User: The target is a DUF2007 domain-containing protein from Archaea.

Target sequence: MEGAIIEVCSGDTAFTIVPENPPEISIEAIVERIEKSGFSCSLSSKFCHTFDGEFEMTLYPSGRLLVRAPNIEEAKKIAALHIGEWLAS

Starting nanobody, numbered sequentially: QVQLQESGGGLVQAGSSLRLACAATGSTSGIQLMGWYRQAPGKQRGMVAIINTGGDAEYADSVKGRFTISRDNAKNTVYLQMNSLKPEDTATYYCHAFLFPPEGGDLHQRHYWGQGTQVTVSS

Predicted structure:
């Protein structure tokens, strides 16, 4: 029911949120939704989009989200709150 | 912390070439992207070229075919070869590095910028 897999990255403060299914909407639409949630896109490229706001994150073309969170439990809360909002078709 | 030092700017005639270099020093492990942005007076800073660690590059449409970005990972240095320069290329050129996730940095320190080097192309 989570709809995502969370992988621990660099120093236990970065986590990759991997959606169970590839997003059916464009990366541009996902970026727009993220910005409407109060984030600012700080880098836009074919390699990734980076965002500043309540927390730091990077969106990859596959729909994977790399987030900075203090621990895995906070990363799970971020995934549960946002993955359906930003990635839903 | 990462420090970026640009070099190679100058005043040239239209049609000429210049090569910019940007050396990264400090805590450089984790730099994912390096590149060049430029800003002319009265305009926003815009992407010129960016390159990842594997050598894949993206270019602004206005420079495709004229500019080439390259990277020497051993020296942590990126280069911008600028050929067939036009007056419209006149700008301050800034080196940029993106790290994610950087070790020990804060959130707004993940994007590092050089001080800029001036390129002026006269007709």
């Amino acid at each position: 029911m989570e709809g995502a897999i969370i992988e621990v990255c660099s120093g236990d403060t970065a986590f990759t949120i991997v959606p169970e299914n590839p997003p059916e909407i464009s990366i541009e639409a996902i970026v727009e939704r993220i910005e409407k949630s109060g984030f600012s896109c700080s880098l836009s490229s074919k390699f990734c989009h980076t965002f500043d706001g309540e927390f730091e994150m990077t969106l990859y073309p596959s729909g994977r989200l790399l987030v900075r969170a203090p621990n895995i439990e906070e990363a799970k809360k971020i995934a549960a709150l946002h993955i359906g909002e930003w990635l839903a078709s | 912390q990462v420090q970026l030092q640009e070099s190679g700017g100058g005043l040239v005639q239209a049609g000429s070439s210049l090569r910019l270099a940007c050396a990264a020093t400090g805590s450089t492990s984790g730099i994912q992207l390096m590149g060049w942005y430029r800003q002319a007076p009265g305009k926003q800073r815009g992407m010129v070229a960016i390159i990842n660690t594997g050598g894949d590059a993206e270019y602004a449409d206005s420079v495709k075919g004229r500019f080439t970005i390259s990277r020497d990972n051993a020296k942590n240095t990126v280069y911008l070869q600028m050929n067939s320069l036009k007056p419209e290329d006149t700008a301050t050129y800034y080196c940029h590095a993106f790290l994610f996730p950087p070790e020990g940095g804060d959130l707004h320190q993940r994007h590092y910028w050089g001080q800029g080097t001036q390129v002026t192309v006269s007709s």

Expert: Every structure here is computed, and every binding outcome is inferred from those models rather than measured.

User: Does F98L, in CDR3, impair binding to the target?

Expert: No, predicted binding is left intact, and the parent sequence stays. Binder Phe98 rests against the target's strand residues Leu43 and Thr50. The smaller leucine keeps only Thr50, and binder Leu33 also loses target Leu43, so this pose seems to tolerate less packing there.

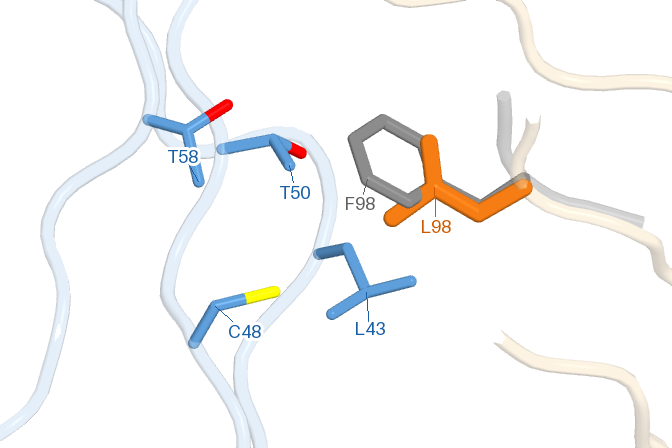
F98L near target Leu43, Cys48, Thr50 and Thr58, with the old side chain gray, the new one orange and target residues blue. Each close-up shows one of several predicted models, with close polar atoms joined by dashes; the text goes by what most predictions agree on, which may be fewer bonds.

User: Weaker or stronger: the binder with H111N, also in CDR3?

Expert: Neither, in the prediction, so the parent is kept. Binder His111 hydrogen-bonds to target Ser42 and Thr50 and packs against Leu43, which asparagine only grazes. Binder Phe98 gains target Cys48, perhaps compensating, although binder Leu33 again loses Leu43.

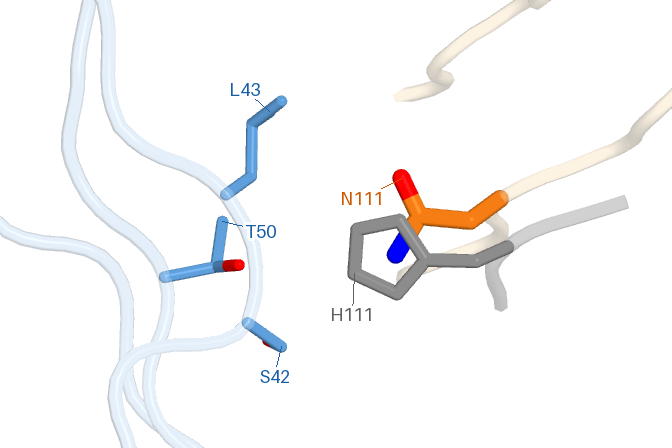
H111N beside target Ser42, Leu43 and Thr50.

User: With L33S in CDR1 and F100Q in CDR3, would it lose grip?

Expert: Yes, its modelled grip loosens, and the pair is dropped. Binder Leu33 covers target Leu43 and Phe47, while binder Phe100 meets target Leu66. Polar replacements may suit those greasy surfaces poorly, but the variant has no reliable pose to confirm it.

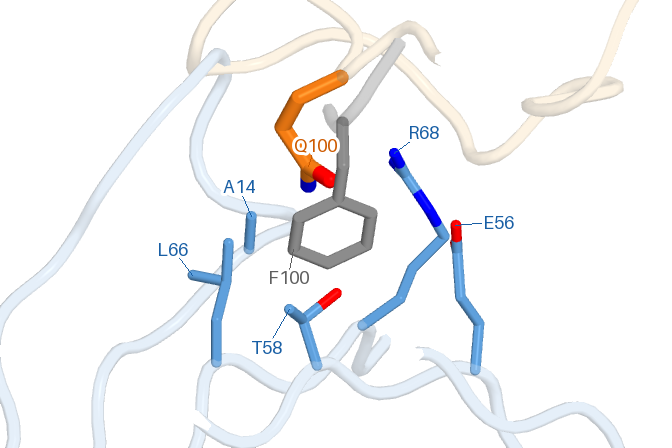
F100Q superposed near target Glu56, Leu66 and Arg68.

User: Real talk, is P102L in CDR3 bad news for binding?

Expert: No, predicted binding rises, and this becomes the parent sequence. Binder Pro102 only brushes target Arg68, and leucine adds light contact with Cys9, Ser10, Gly11 and Ala14. Meanwhile binder Phe100 gains target Met57 and Arg68, and binder Leu107 makes a backbone hydrogen bond to Arg68. Removing proline's constraint may let the loop settle better.

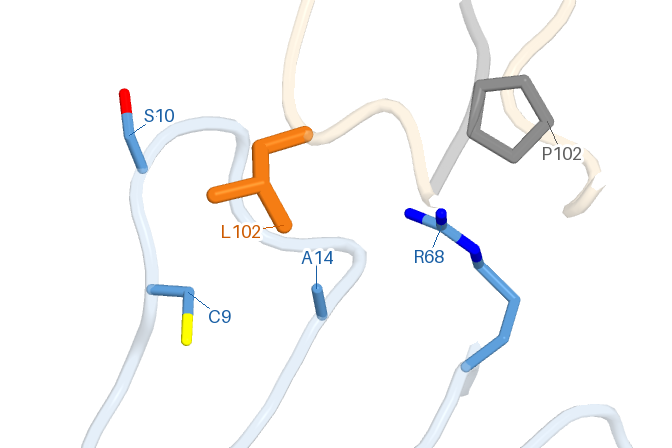
P102L superposed near target Cys9, Ser10, Ala14 and Arg68.

User: Do N52Y in CDR2 and E103N in CDR3 give better affinity than the parent has?

Expert: No, predicted affinity is far poorer, so neither is kept. Binder Asn52 lies against target Phe47, and binder Glu103 hydrogen-bonds to target Ser10. Tyrosine might crowd the first site, or asparagine fall short of the second, but the model cannot place this variant confidently.

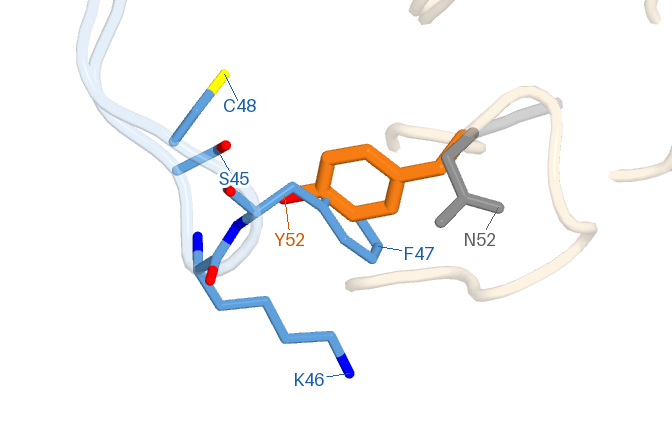
N52Y superposed near target Ser45, Lys46, Phe47 and Cys48.

User: Would you expect E58T in CDR2 with Q109V in CDR3 to destabilise the complex?

Expert: Yes, the computed complex is greatly destabilised, and the parent stands. Binder Glu58 hydrogen-bonds to the backbone of target Lys46, and binder Gln109 to target Asp52 and the Phe51 backbone. Short, branched replacements probably cannot reproduce those links, though no dependable pose emerges.

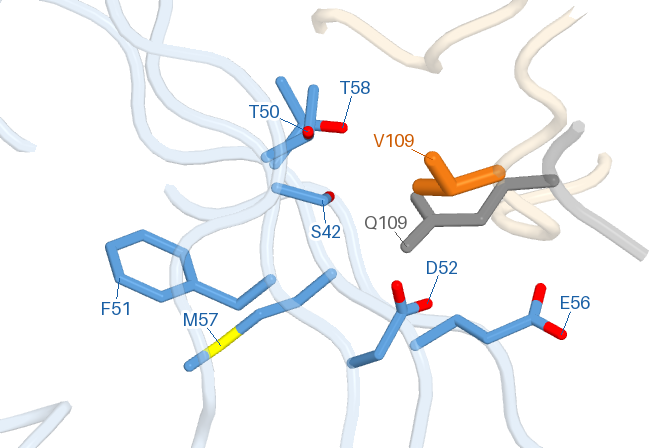
Q109V superposed near target Phe51, Asp52 and Glu56.

User: Does pairing L33Y in CDR1 with L107Y in CDR3 impair binding?

Expert: Yes, predicted binding is severely impaired, and both are discarded. Binder Leu33 sits against target Leu43 and Phe47, while binder Leu107 holds target Arg68 through its backbone. Either bulky ring could disturb the fit, but the pose is too uncertain to say.

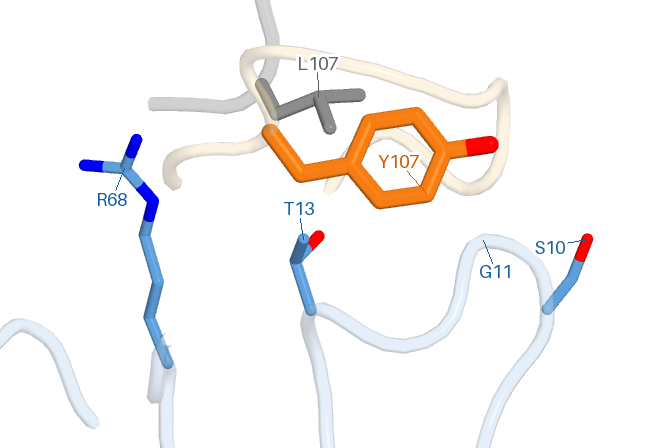
L107Y near target Ser10, Gly11, Thr13 and Arg68.

User: Weaker or stronger with F100V and Q109M, both in CDR3?

Expert: Weaker, as modelled, so the parent remains. Binder Phe100 spans target Met57, Leu66 and Arg68, whereas valine hardly reaches Leu66. Binder Met109 keeps the backbone bond to target Glu56 and adds packing on Met57 and Thr58, but lacks glutamine's hydrogen bonds to Phe51 and Asp52. Either loss could matter.

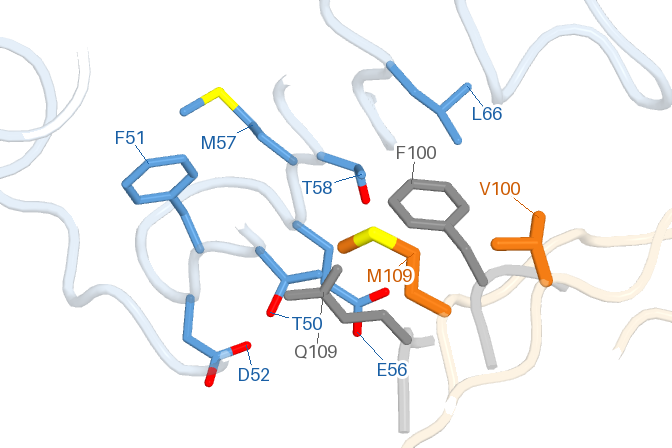
Q109M and F100V near target Phe51, Asp52, Glu56, Met57 and Leu66.

User: Would a variant with D56W in CDR2 and H111F in CDR3 lose grip?

Expert: Yes, its predicted grip loosens sharply, with no trustworthy pose, and it is set aside. Binder Asp56 touches target Phe47, and phenylalanine cannot make binder His111's hydrogen bonds to target Ser42 and Thr50. Since H111N loses those bonds harmlessly, added bulk at either position seems a likelier cause.

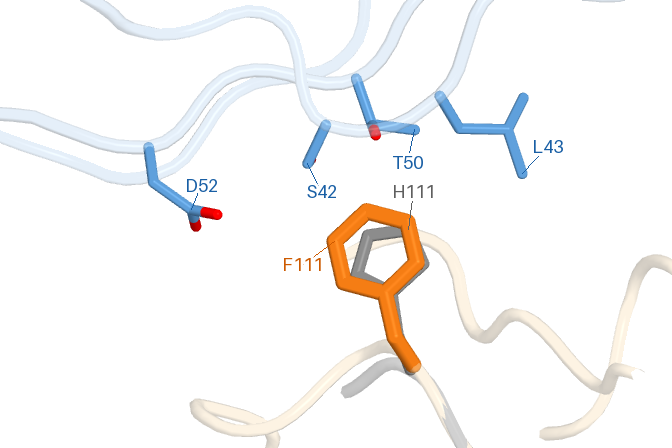
H111F superposed near target Ser42, Leu43, Thr50 and Asp52.

User: Is L33A in CDR1 with F100K in CDR3 bad news?

Expert: Yes, predicted binding suffers badly, and the parent is unchanged. Alanine would offer target Leu43 and Phe47 less cover than binder Leu33 does. Lysine would put a positive charge where binder Phe100 meets target Leu66 and the positive Arg68. Both explanations are conjecture, as the variant's placement is uncertain.

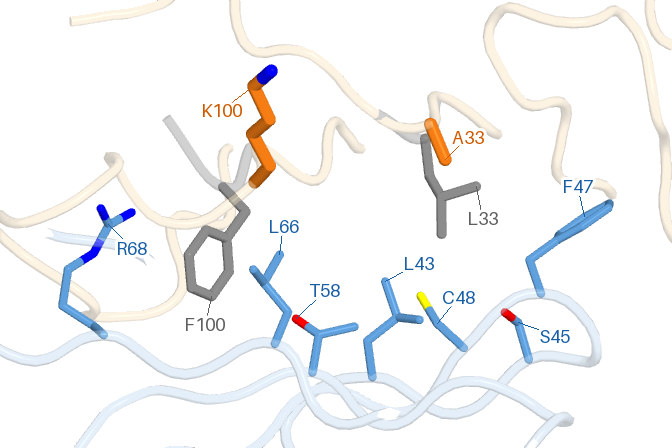
F100K and L33A superposed near target Leu43, Phe47, Leu66 and Arg68.

User: Do F98W and L102Y in CDR3 give better affinity?

Expert: No, modelled affinity is poorer, so they are left behind. Binder Trp98 keeps target Leu43 and Thr50 and adds Cys48, but binder Tyr102 leaves the Cys9–Ala14 region and merely skims target Tyr60. Binder Gln109 and His111 also lose hydrogen bonds to target Asp52 and Ser42, respectively. Larger rings may unsettle the loop.

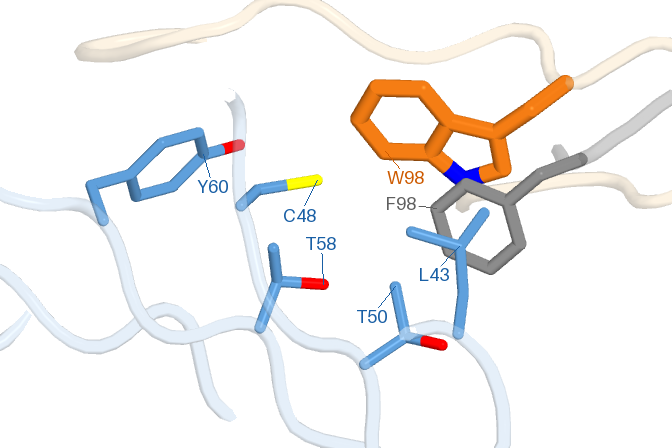
F98W near target Leu43, Cys48, Thr50 and Tyr60.

User: Would L102P with H108R, again in CDR3, destabilise the complex?

Expert: Yes, it is predicted to be less stable, and the parent holds. The restored binder Pro102 just grazes target Ser10, and binder Arg108 loses histidine's hydrogen bond to target Glu56. Binder Pro101 also loses its backbone bond to target Arg68. This fits the earlier benefit of leucine, though arginine may contribute.

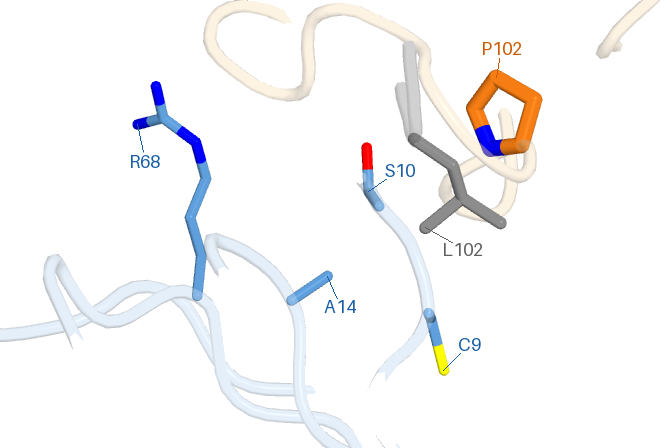
L102P near target Cys9, Ser10, Ala14 and Arg68.

User: Do the CDR3 mutations F100H and L107N impair binding?

Expert: No, they improve predicted binding and enter the parent sequence together. The contacts don't readily explain it. Binder His100 trades phenylalanine's packing for faint contact with target Tyr60 and Leu66, and binder Asn107 loses the backbone bond to target Arg68. Elsewhere, binder Arg110 gains a hydrogen bond to the target's Phe51 backbone as binder Gln109 loses one.

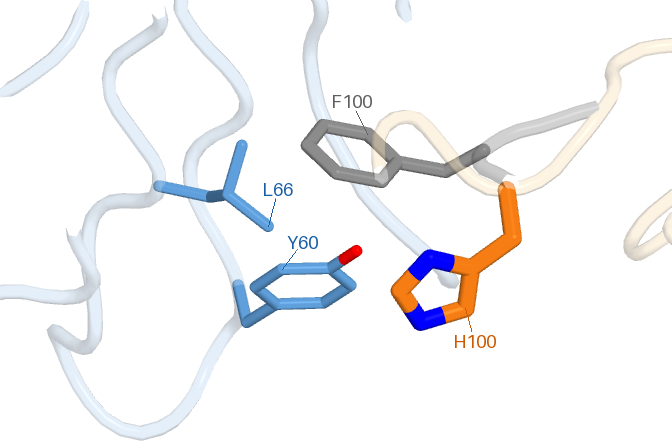
F100H superposed near target Tyr60 and Leu66.

User: Weaker or stronger with A57E in CDR2 and R110F in CDR3?

Expert: Stronger in the prediction, making this the new parent. Binder Glu57 keeps alanine's backbone bond to target Lys46. Binder Arg110 forms salt bridges with target Asp52 and Glu56, whereas Phe110 packs against Ala14, Glu56, Leu66, Val67 and Arg68. The pose shifts, bringing binder Phe98 onto target Thr58 and Tyr60, and framework Tyr37 onto target Leu43. Burying the ring on this partly hydrophobic patch plausibly helps, but neither mutation is tested alone.

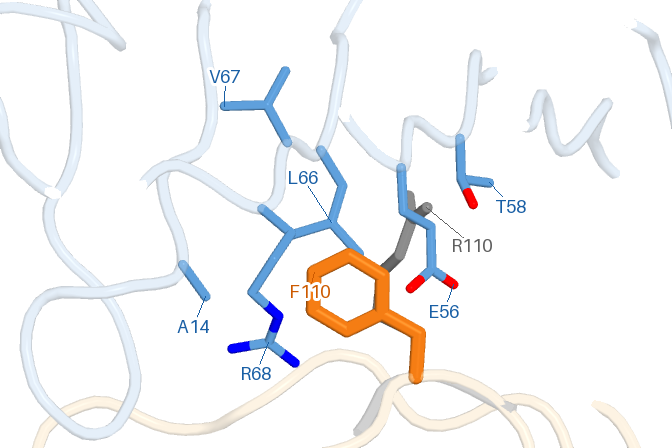
R110F superposed near target Ala14, Glu56, Leu66, Val67 and Arg68.

User: Would the P101I variant, in CDR3, lose grip?

Expert: Yes, its modelled grip loosens greatly, so proline stays. Binder Pro101 now nestles against target Cys9, Ser10, Ala14 and Leu66, while isoleucine makes no lasting contact. The pose moves, returning binder Phe98 to target Leu43 and Thr50. Proline's compact, rigid ring probably both fits the site and shapes the loop.

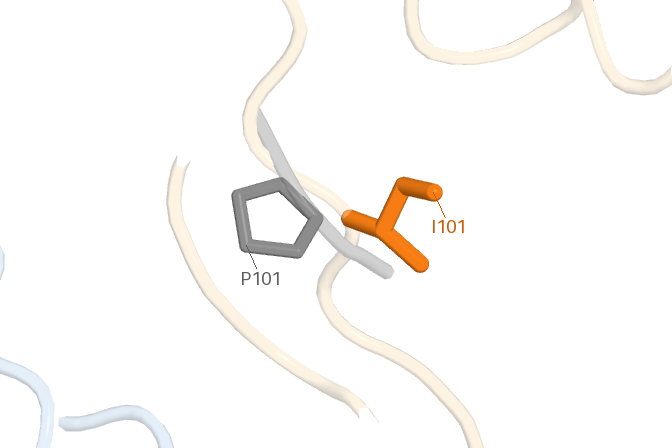
P101I in superposed structures, with no target residue close enough to draw.

User: Are H100F and N107L in CDR3 bad news?

Expert: Yes, predicted binding suffers, and the parent is retained. In the current pose, binder His100 hydrogen-bonds to target Thr16 and Tyr60, while phenylalanine can only pack, here against Cys9 and Leu66. Binder Leu107 keeps asparagine's backbone bond to target Ser10 and adds one to Arg68, so histidine's lost bonds seem the likelier cost.

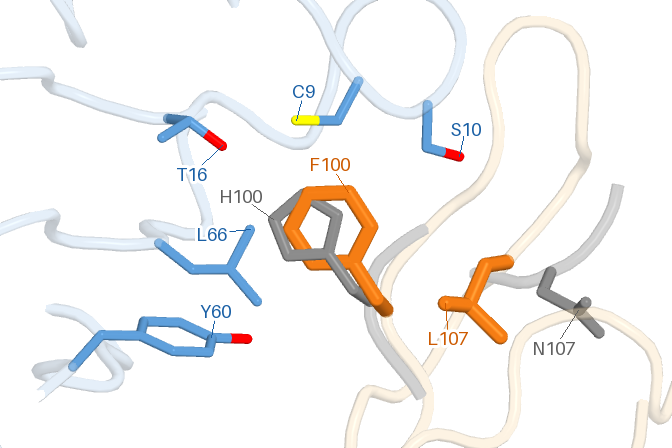
H100F and N107L near target Cys9, Ser10, Thr16, Tyr60 and Leu66.

User: Does E57A in CDR2 with H100F in CDR3 give better affinity?

Expert: No, predicted affinity is far poorer, and neither is adopted. Binder Phe100 packs against target Tyr60 and Leu66 but again lacks histidine's hydrogen bonds. Binder Ala57 keeps the backbone bond to target Lys46. The steeper fall hints that glutamate matters, perhaps through attraction to that lysine, but the contacts don't establish this.

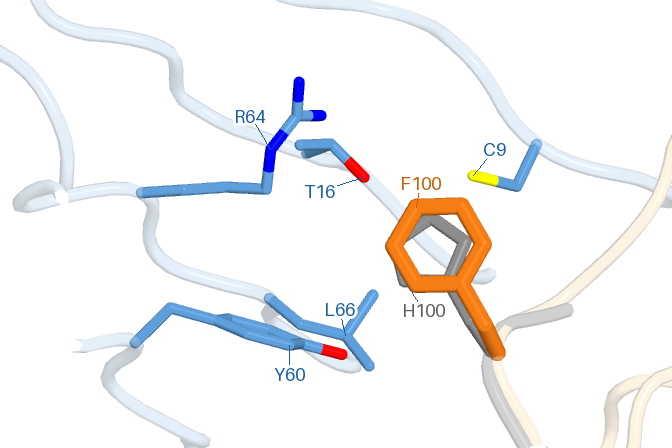
H100F near target Cys9, Thr16, Tyr60 and Leu66.

User: Which design is best overall?

Expert: The one carrying A57E, F100H, P102L, L107N and R110F. It is predicted to bind far better than the start, with moderate confidence in its interface.

Its sequence: QVQLQESGGGLVQAGSSLRLACAATGSTSGIQLMGWYRQAPGKQRGMVAIINTGGDEEYADSVKGRFTISRDNAKNTVYLQMNSLKPEDTATYYCHAFLHPLEGGDNHQFHYWGQGTQVTVSS

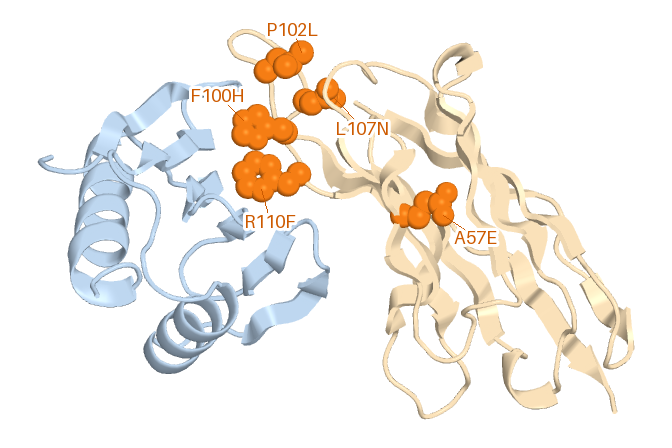
The whole final complex, with the target pale blue, the binder pale orange and side chains differing from the start as orange spheres.

User: What does this target want from a binder?

Expert: The predictions favor a CDR3 lying across the target's strands. That means a compact proline at binder position 101 against target Cys9 and Ala14, a hydrogen-bonding histidine at 100 for Thr16 and Tyr60, and aromatic rings at 98 and 110 around Leu66. Leucine at 102 beats proline, and the loop's backbone bonds to target Ser10 and Arg68.

Binder Leu33, Ile50, Asn52 and Asp56 surround target Phe47, with binder Glu57 and Glu58 holding Lys46 beside it. Binder Tyr37, His96, His111 and Trp113 cover target Leu43.

The models disfavor isoleucine at binder position 101 most clearly. On evidence from paired mutations only, they also argue against replacing binder Leu33, putting large rings at 52 or 56, and restoring phenylalanine at 100 in the final pose.